# Designing a nanobody against the ribonuclease E inhibitor RraB

Target sequence: MDWVGMFVPRNPFKKPAPFESLNEPDEDDLERLAELREQGSRLHLPHPVRGFLVFDAETPARHAAEQLRKEAYRCTIRAAQDGSWTVTAIMQVVPTPGAIQKLREQLEQISASYQGSYRGWDAPVVY

Starting nanobody, numbered sequentially like the target: QVQLQESGGGLVQAGGSLRLSCAASGHTGSIKSVGWFRQAPGKEREFVGAIRLYSGRTSYADSVKDRFTISRDNAKNTVYLEMNNLKPEDTAVYYCAAETAFFRGLPYEEEYAYWGQGTQVTVSS

In silico complex, binder last:
């Protein structure tokens, strides 16, 4: 339903606040899966799962996207106003907790090998 | 898209309490988390705390931990910041901000897509 705009607005460049994670990574996965189920998503069906990777520059983002395409992801790359570069990696996945964990670990590994960060995932409700 | 409006600011004596509200309208179902930020005159904007709307999990800056509490009323599309034992150094304009993409952990400030206009909190001695 809500596919409207991943948006990274331009902000004054500031260091992030001192940071404490809201959840452990697997708790975030389970929370989103539970939310999808409550919204009526049929989790036994494939979903177009979107993973988000962020890089400091275009070249590492392009290299990460190339590697992800070899792993069967579809990728889009977007420059943000703050000078960062976002790769959105999309794959059709039946979103079991294990499948989401494997996707997350793969995106974490690929983003880190190009000095980037994995920033999470989302998916639409599938009826 | 999403609109946010803070309210509840004002003048309060040190040691007092105040509750801020962040009312959301528009595509409110897309909001994943709400963060509170503040900016004192001549200082950079700083993180205060955040809440994940689905789970209710919260996180706070060390300077306000144990004094501030964030809660939500999903039926009213409103998030609250309850501020207790207020100190003069809490004086600032307070902003709420909404994150609509699912980001792992605590979103960076730039990942909050929608911002309110702010409400002034002044703590007198």
């Amino acid at each position: 339903m809500d596919w409207v705009g991943m948006f990274v607005p331009r902000n004054p460049f500031k260091k992030p606040a001192p940071f404490e994670s809201l959840n452990e990574p697997d708790e975030d996965d389970l929370e989103r899966l539970a939310e999808l189920r409550e919204q009526g998503s049929r989790l036994h069906l494939p979903h177009p799962v979107r993973g988000f990777l962020v890089f400091d520059a275009e070249t590492p983002a392009r290299h990460a996207a190339e590697q992800l395409r070899k792993e069967a992801y579809r990728c889009t790359i977007r420059a943000a106003q703050d000078g960062s570069w976002t790769v959105t990696a999309i794959m059709q996945v039946v979103p079991t907790p294990g499948a989401i964990q494997k996707l997350r670990e793969q995106l974490e590994q690929i983003s880190a090998s190009y000095q980037g960060s994995y920033r999470g995932w989302d998916a639409p409700v599938v009826y | 898209q999403v609109q946010l409006q803070e309210s509840g600011g004002g003048l309060v004596q040190a040691g007092g309490s105040l509750r801020l509200s962040c009312a959301a309208s528009g595509h409110t179902g897309s909001i994943k988390s709400v963060g509170w930020f503040r900016q004192a005159p001549g200082k950079e904007r700083e993180f205060v705390g955040a809440i994940r709307l689905y789970s209710g999990r919260t996180s706070y800056a060390d300077s306000v931990k144990d004094r501030f509490t964030i809660s939500r009323d999903n039926a009213k599309n409103t998030v609250y910041l309850e501020m207790n034992n207020l100190k003069p150094e809490d004086t600032a304009v307070y902003y709420c901000a909404a994150e609509t993409a699912f980001f792992r952990g605590l979103p960076y400030e730039e990942e909050y897509a929608y911002w309110g206009q702010g409400t002034q909190v002044t703590v007198s001695s």

All structures and binding outcomes here come from computation, not measurement.

## CDR2 and the acidic helix

The starting design is the first template, the running best against which a mutant is judged. Its Tyr54, in CDR2, lies against Glu31, Ala34, Glu35 and Glu38 on a target helix and hydrogen-bonds to Glu38. What does Tyr54 to Leu do?

Result: The mutant is a far poorer predicted binder and is dropped. It has no reliable modelled pose, so one can only suppose that leucine covers the helix less well than a flat ring.

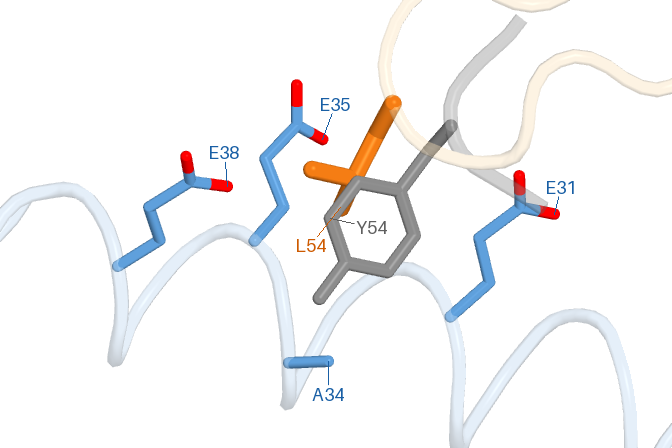
Tyr54 to Leu beside target Glu31, Ala34, Glu35 and Glu38, with the old side chain gray, the new one orange and target residues blue. The close-ups each come from a single predicted structure, whose polar contacts are dashed; some don't hold up in repeat predictions, and the text doesn't count them.

What about Tyr54 to Phe, at the same helix contact, together with Glu99 to Gln, at a CDR3 position with no steady target contact?

Result: A large predicted gain makes this the template. Phe54 rests on target Ala34, Glu35 and Glu38 without the hydrogen bond, and Gln99 remains out of contact. The pose shifts, and binder Arg57 gains a salt bridge to target Asp28. Keeping the ring and removing a negative charge near an acidic surface could both help, but their effects cannot be separated.

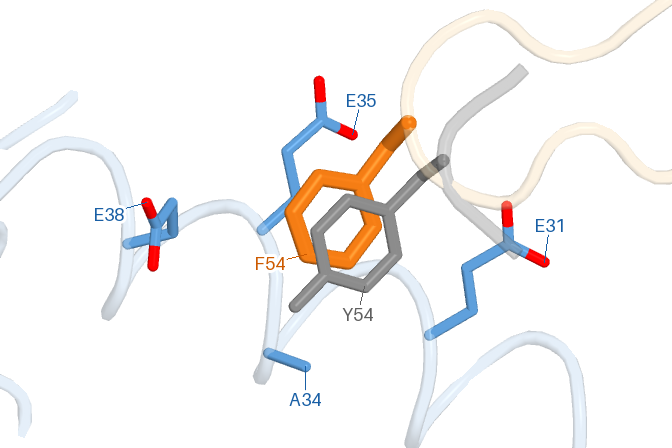
Tyr54 to Phe with target Glu31, Ala34, Glu35 and Glu38.

## Charged and aromatic contacts across the loops

Lys32 in CDR1 touches target Glu35 and the like-charged Arg32, while Arg57 in CDR2 forms salt bridges to target Asp28 and Glu31. How do Lys32 to Tyr and Arg57 to His fare together?

Result: The predicted effect is strongly negative, and the template stays. Tyr32 touches only target Arg32, His57 makes no lasting contact, and binder Phe102 loses its hold on target Glu31 and Asp122. The missing salt bridges are a plausible cause, though either mutation may contribute.

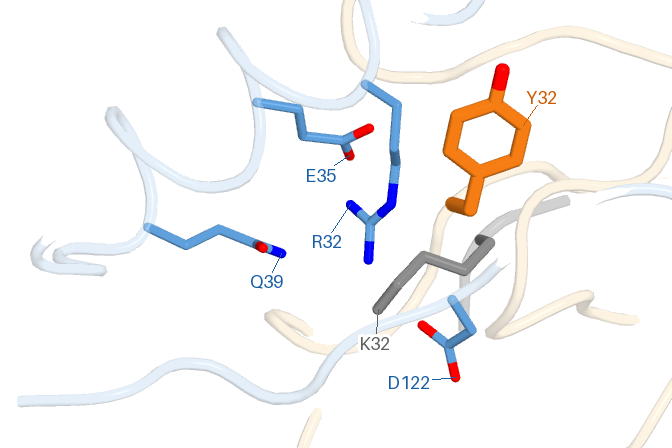
Lys32 to Tyr with target Arg32, Glu35, Gln39 and Asp122.

The binder's Arg104, in CDR3, pairs with target Glu108, lies against Tyr118 and Arg119, and hydrogen-bonds backbone to backbone with Arg119. What if Arg104 to Leu accompanies Arg57 to Ser, at the residue bridging to target Asp28 and Glu31?

Result: The pair is predicted to destabilize the complex greatly and is discarded. Leu104 keeps the backbone pairing and packs along the target strand, but Ser57 falls out of contact. The salt bridges from both positions vanish, as do those of binder Arg52, suggesting that nonpolar packing cannot replace this much charge pairing.

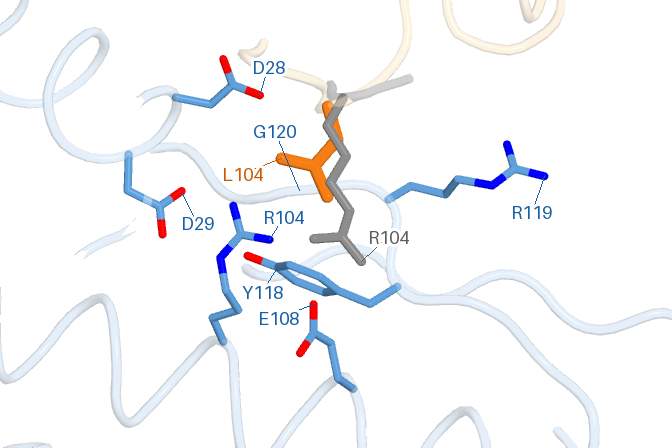
Binder Arg104 to Leu with target Asp28, Asp29, Arg104, Glu108, Tyr118, Arg119 and Gly120.

In CDR3, Phe102 sits against target Asp28, Glu31, Arg32 and Asp122, with a backbone hydrogen bond to Asp122, and Tyr108 leans on target Arg119. What follows from Phe102 to His with Tyr108 to Phe?

Result: This is a predicted loss, so neither is kept. His102 hydrogen-bonds to target Arg32 and Glu35 but gives up Asp28, Glu31 and the backbone bond. Phe108 reaches target Lys14 and Val54 as well as Arg119. The new contacts apparently fail to compensate, although neither mutation is tested alone.

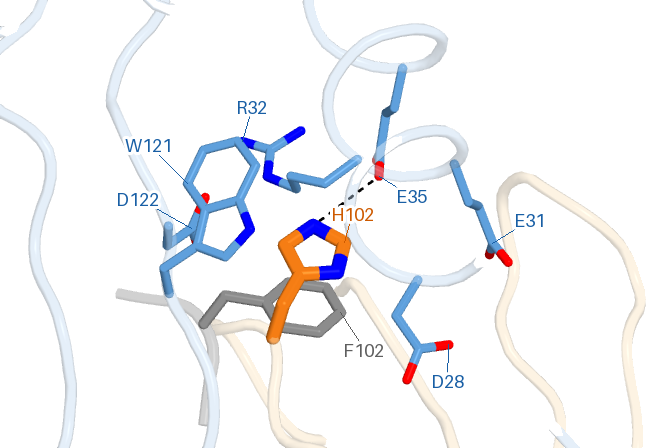
Phe102 to His with target Asp28, Glu31, Arg32, Glu35, Trp121 and Asp122.

## CDR2 around target Glu31

The binder's Arg52 forms salt bridges to target Asp28 and Glu31. How does Arg52 to Gln compare?

Result: It is predicted to weaken binding sharply and is rejected. Gln52 only grazes target Glu31 and Arg32. Salt bridges appear elsewhere in the shifted pose, yet they seem no substitute for a positive charge placed between these two carboxylates.

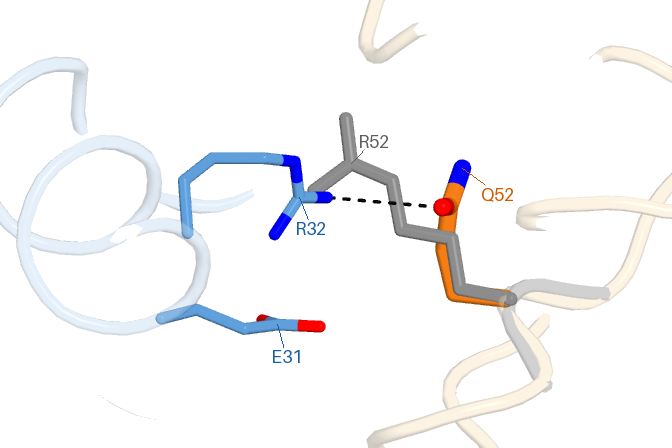
Arg52 to Gln with target Glu31 and Arg32, the old binder laid onto the new pose.

Nearby, binder Ser55 touches and hydrogen-bonds to target Glu31. What is the effect of Ser55 to Lys?

Result: The predicted loss is large, and serine stays. Despite its complementary charge, Lys55 finds no stable partner. The position probably needs a short hydrogen-bond donor that meets Glu31 at the right distance.

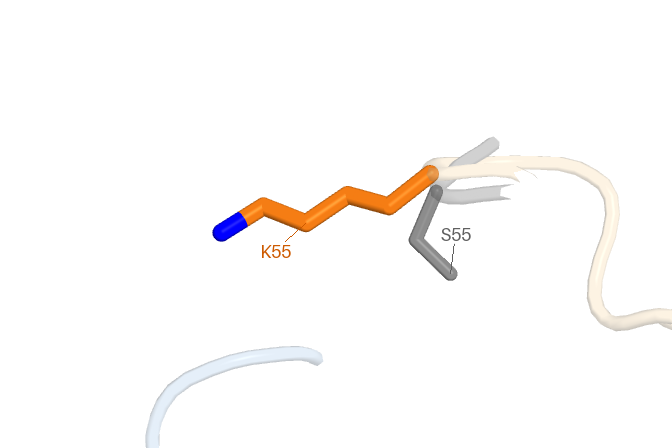
Ser55 to Lys, the old binder laid onto the new pose, with no target residue close enough to draw.

## CDR3 near target Ala80

The binder's Glu110 forms a salt bridge to target Arg78 and touches Ala80. What happens with Glu110 to Thr?

Result: The mutant is a better predicted binder and becomes the template. Thr110 gives up the salt bridge and nestles against target Ala80 and Asp82, while binder Arg57 gains a salt bridge to target Glu27. A neutral residue may be more comfortable beside Asp82, whose charge lay close to Glu110 in the starting design.

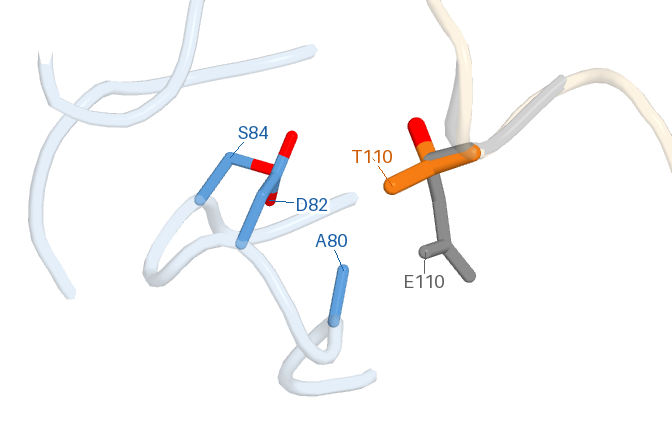
Glu110 to Thr with target Ala80, Asp82 and Ser84, the old binder laid onto the new pose.

## Side chains facing the helix

The binder's Phe54 covers target Ala34, Glu35 and Glu38. How does Phe54 to Ser perform?

Result: The predicted effect is negative and large, so Phe54 remains. Ser54 hydrogen-bonds to target Glu35 but no longer reaches Ala34 or Glu38. Together with the leucine mutant, this suggests that the helix favors a broad aromatic face.

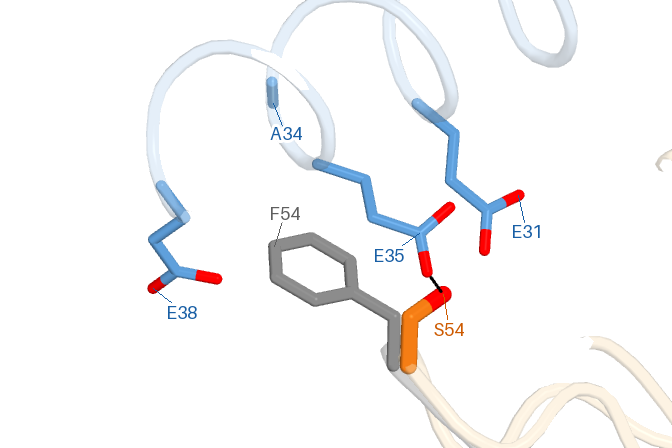
Phe54 to Ser with target Glu31, Ala34, Glu35 and Glu38.

The binder's Phe102 spans target Asp28, Glu31 and Arg32 on the helix and Asp122 on a strand. What does Phe102 to Tyr do?

Result: Binding is predicted to weaken, and the template is unchanged. Tyr102 lies against target Glu31, Arg32 and Glu35, hydrogen-bonding to Glu35, but leaves Asp28 and Asp122. The hydroxyl may draw the ring away from its bridging position.

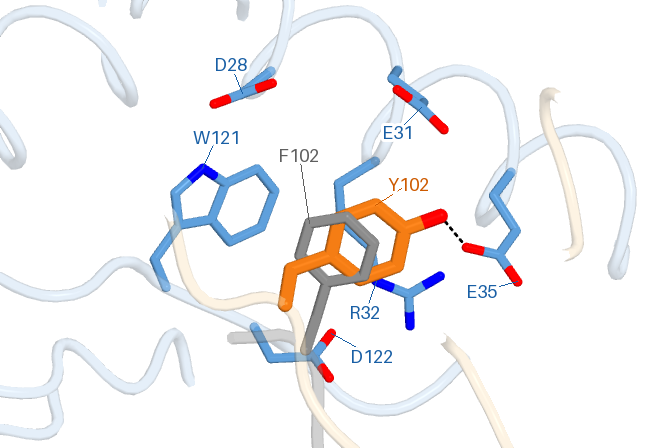
Phe102 to Tyr with target Asp28, Glu31, Arg32, Glu35, Trp121 and Asp122.

And Phe102 to Asn, at the same junction of target helix and strand?

Result: This mutant is also a poorer predicted binder and is set aside. Asn102 touches only target Arg32, and is probably too small to span the junction.

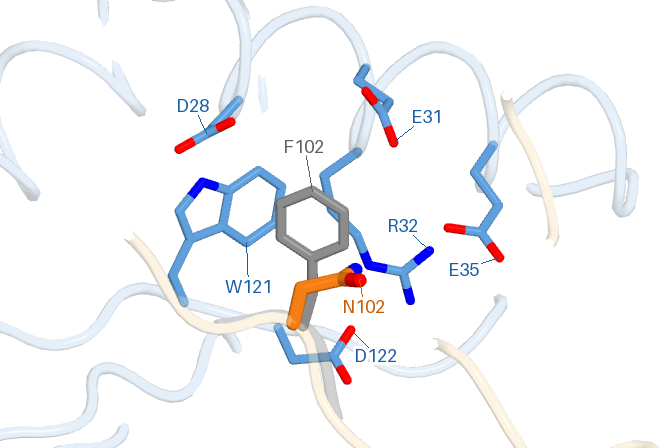
Phe102 to Asn with target Asp28, Glu31, Arg32, Glu35, Trp121 and Asp122.

Back in CDR2, where Ser55 hydrogen-bonds to target Glu31, what comes of Ser55 to His?

Result: The mutation is predicted to destabilize the complex severely and is not kept. His55 touches Glu31 without bonding to it, and the pose moves. Like lysine, histidine seems unable to reproduce serine's short-range bond.

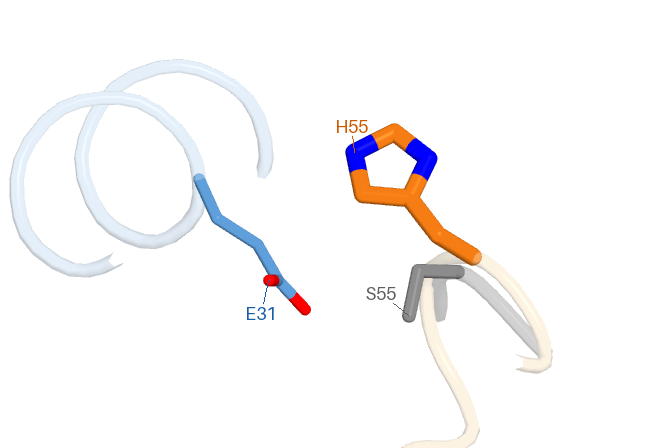
Ser55 to His with target Glu31.

The binder's Phe54 lies on target Ala34, Glu35 and Glu38, and its Phe102 bridges the helix and target Asp122. What if Phe54 to Tyr is combined with Phe102 to Arg?

Result: A large predicted loss leaves the template in place. No dependable pose emerges, so contacts cannot explain it. Tyr54 was compatible with the starting pose, which casts suspicion on Arg102 near target Arg32, but does not isolate it.

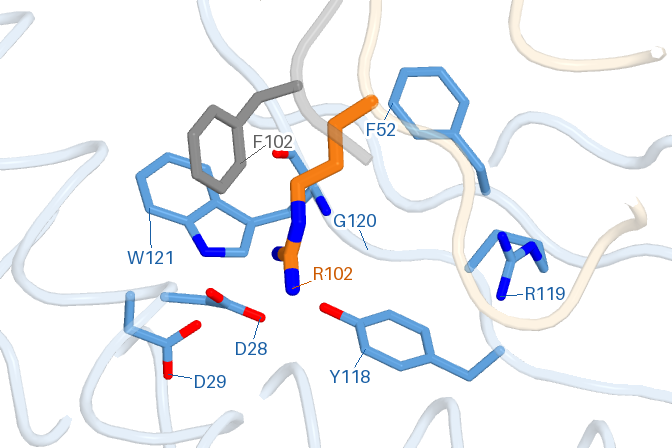
Phe102 to Arg, laid onto the earlier design's pose, with target Asp28, Asp29, Phe52, Tyr118, Arg119, Gly120 and Trp121.

How does Phe102 to Met fare, putting a flexible nonpolar chain where the ring meets target Asp28, Glu31, Arg32 and Asp122?

Result: The predicted effect is negative, and Phe102 is retained. Met102 keeps Glu31 and Arg32 but loses both aspartates. Every replacement with a usable pose forfeits the backbone bond to Asp122, so phenylalanine's shape may be what holds the loop in position.

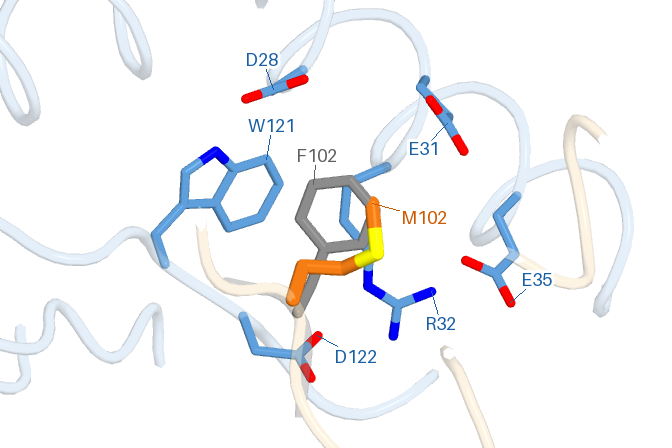
Phe102 to Met with target Asp28, Glu31, Arg32, Glu35, Trp121 and Asp122.

## Polar contacts with strand and helix

The binder's Arg104 lies along target Tyr118, Arg119 and Gly120, with backbone bonds to Arg119 and a salt bridge to Glu108, close to the target's own Arg104. What does Arg104 to Lys change?

Result: Predicted binding is essentially unchanged, and the template keeps arginine. Lys104 preserves the strand contacts and backbone bonds while trading target Glu108 for Asp26. Either long, positive side chain appears able to find an acidic partner.

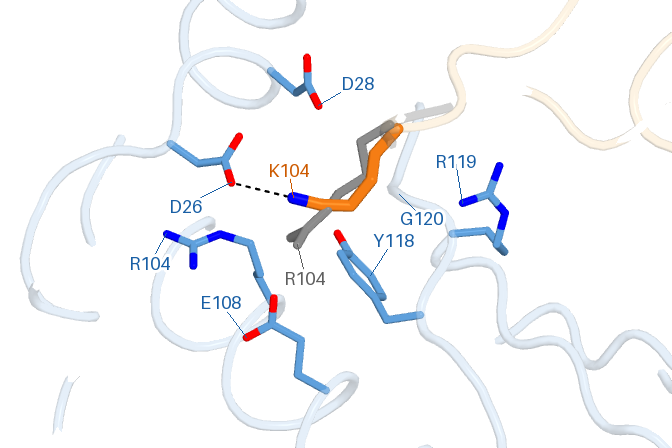
Binder Arg104 to Lys with target Asp26, Asp28, Arg104, Glu108, Tyr118, Arg119 and Gly120.

What about Ser55 to Gly, at the binder residue that hydrogen-bonds to target Glu31?

Result: The mutant is a much poorer predicted binder and is dropped. Gly55 loses the contact, with no other notable change at the interface. Small size is apparently not enough, and the hydroxyl bond is the one feature all three replacements lack.

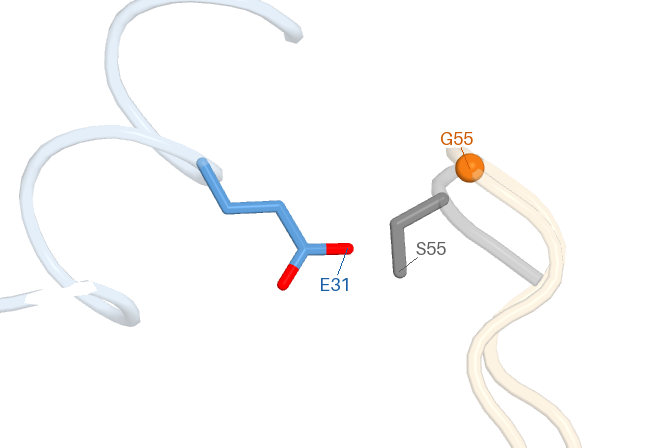
Ser55 to Gly with target Glu31.

## CDR3 around target Arg119

The binder's Thr110 touches target Ala80 and Asp82, and its Glu111 forms a salt bridge to target Arg119. What is the effect of Thr110 to Asn with Glu111 to Trp?

Result: Together they are predicted to weaken binding greatly, so both are discarded. Asn110 hydrogen-bonds to Asp82, Trp111 lies against Arg119, and binder Phe102 slips off target Asp28 and Asp122. Losing the salt bridge is a likely cost, but the blame cannot be assigned to one mutation.

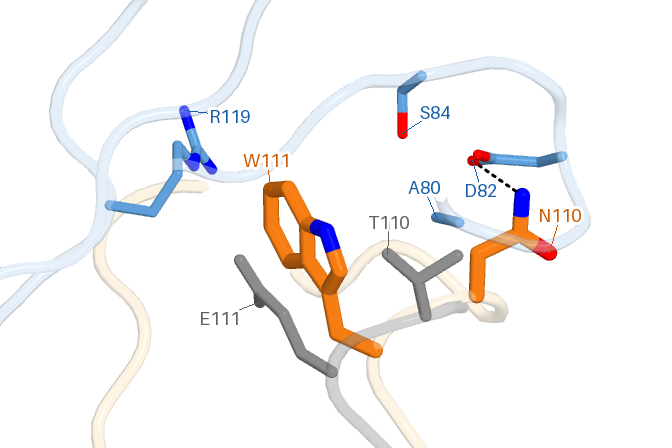
Glu111 to Trp and Thr110 to Asn with target Ala80, Asp82, Ser84 and Arg119.

The binder's Tyr108 now rests against target Val54 and Arg119. How does Tyr108 to His compare?

Result: The mutation is predicted to strengthen binding and is carried forward. His108 touches only Arg119, and binder Arg104 exchanges its salt bridge with target Glu108 for one with Asp28. The smaller ring may let CDR3 settle differently, though its own contacts do not explain the gain.

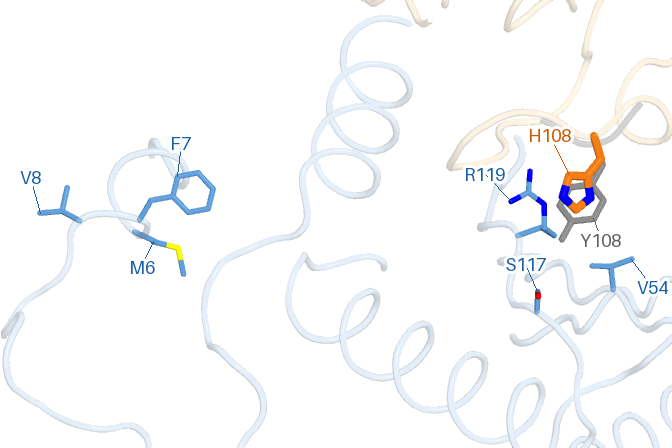
Tyr108 to His with target Met6, Phe7, Val8, Val54, Ser117 and Arg119.

## What RraB wants from a binder

The best design carries Tyr54 to Phe, Glu99 to Gln, Tyr108 to His and Glu110 to Thr. It has a confidently modelled interface and is a far better predicted binder than the starting nanobody.

Its sequence: QVQLQESGGGLVQAGGSLRLSCAASGHTGSIKSVGWFRQAPGKEREFVGAIRLFSGRTSYADSVKDRFTISRDNAKNTVYLEMNNLKPEDTAVYYCAAQTAFFRGLPHETEYAYWGQGTQVTVSS

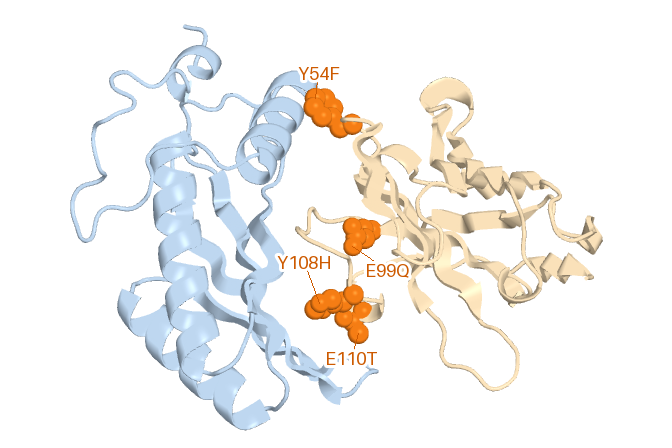
The final complex, with the target pale blue, the binder pale orange and side chains that differ from the start as orange spheres.

Against the acidic helix, the predictions favor a precise CDR2. Binder Arg52 and Arg57 supply positive charge to target Asp28 and Glu31, although Arg57 was changed only alongside other mutations. Ser55 offers a short hydroxyl to target Glu31, and an aromatic ring at binder position 54 covers target Ala34, Glu35 and Glu38.

In CDR3, they favor Phe102 between the helix and target Asp122, and arginine or lysine at binder position 104, with its backbone paired to target Arg119. Binder Phe103, His108 and Glu111 also surround that arginine, while a small, neutral Thr110 suits target Ala80 and Asp82.

The predictions argue against stripping positive charge from CDR2, removing the ring at binder position 54, or replacing Ser55 or Phe102. They also warn against trading broad packing for a new hydrogen bond: binder Ser54, His102 and Tyr102 each gain one to target Glu35, and each belongs to a poorer predicted binder.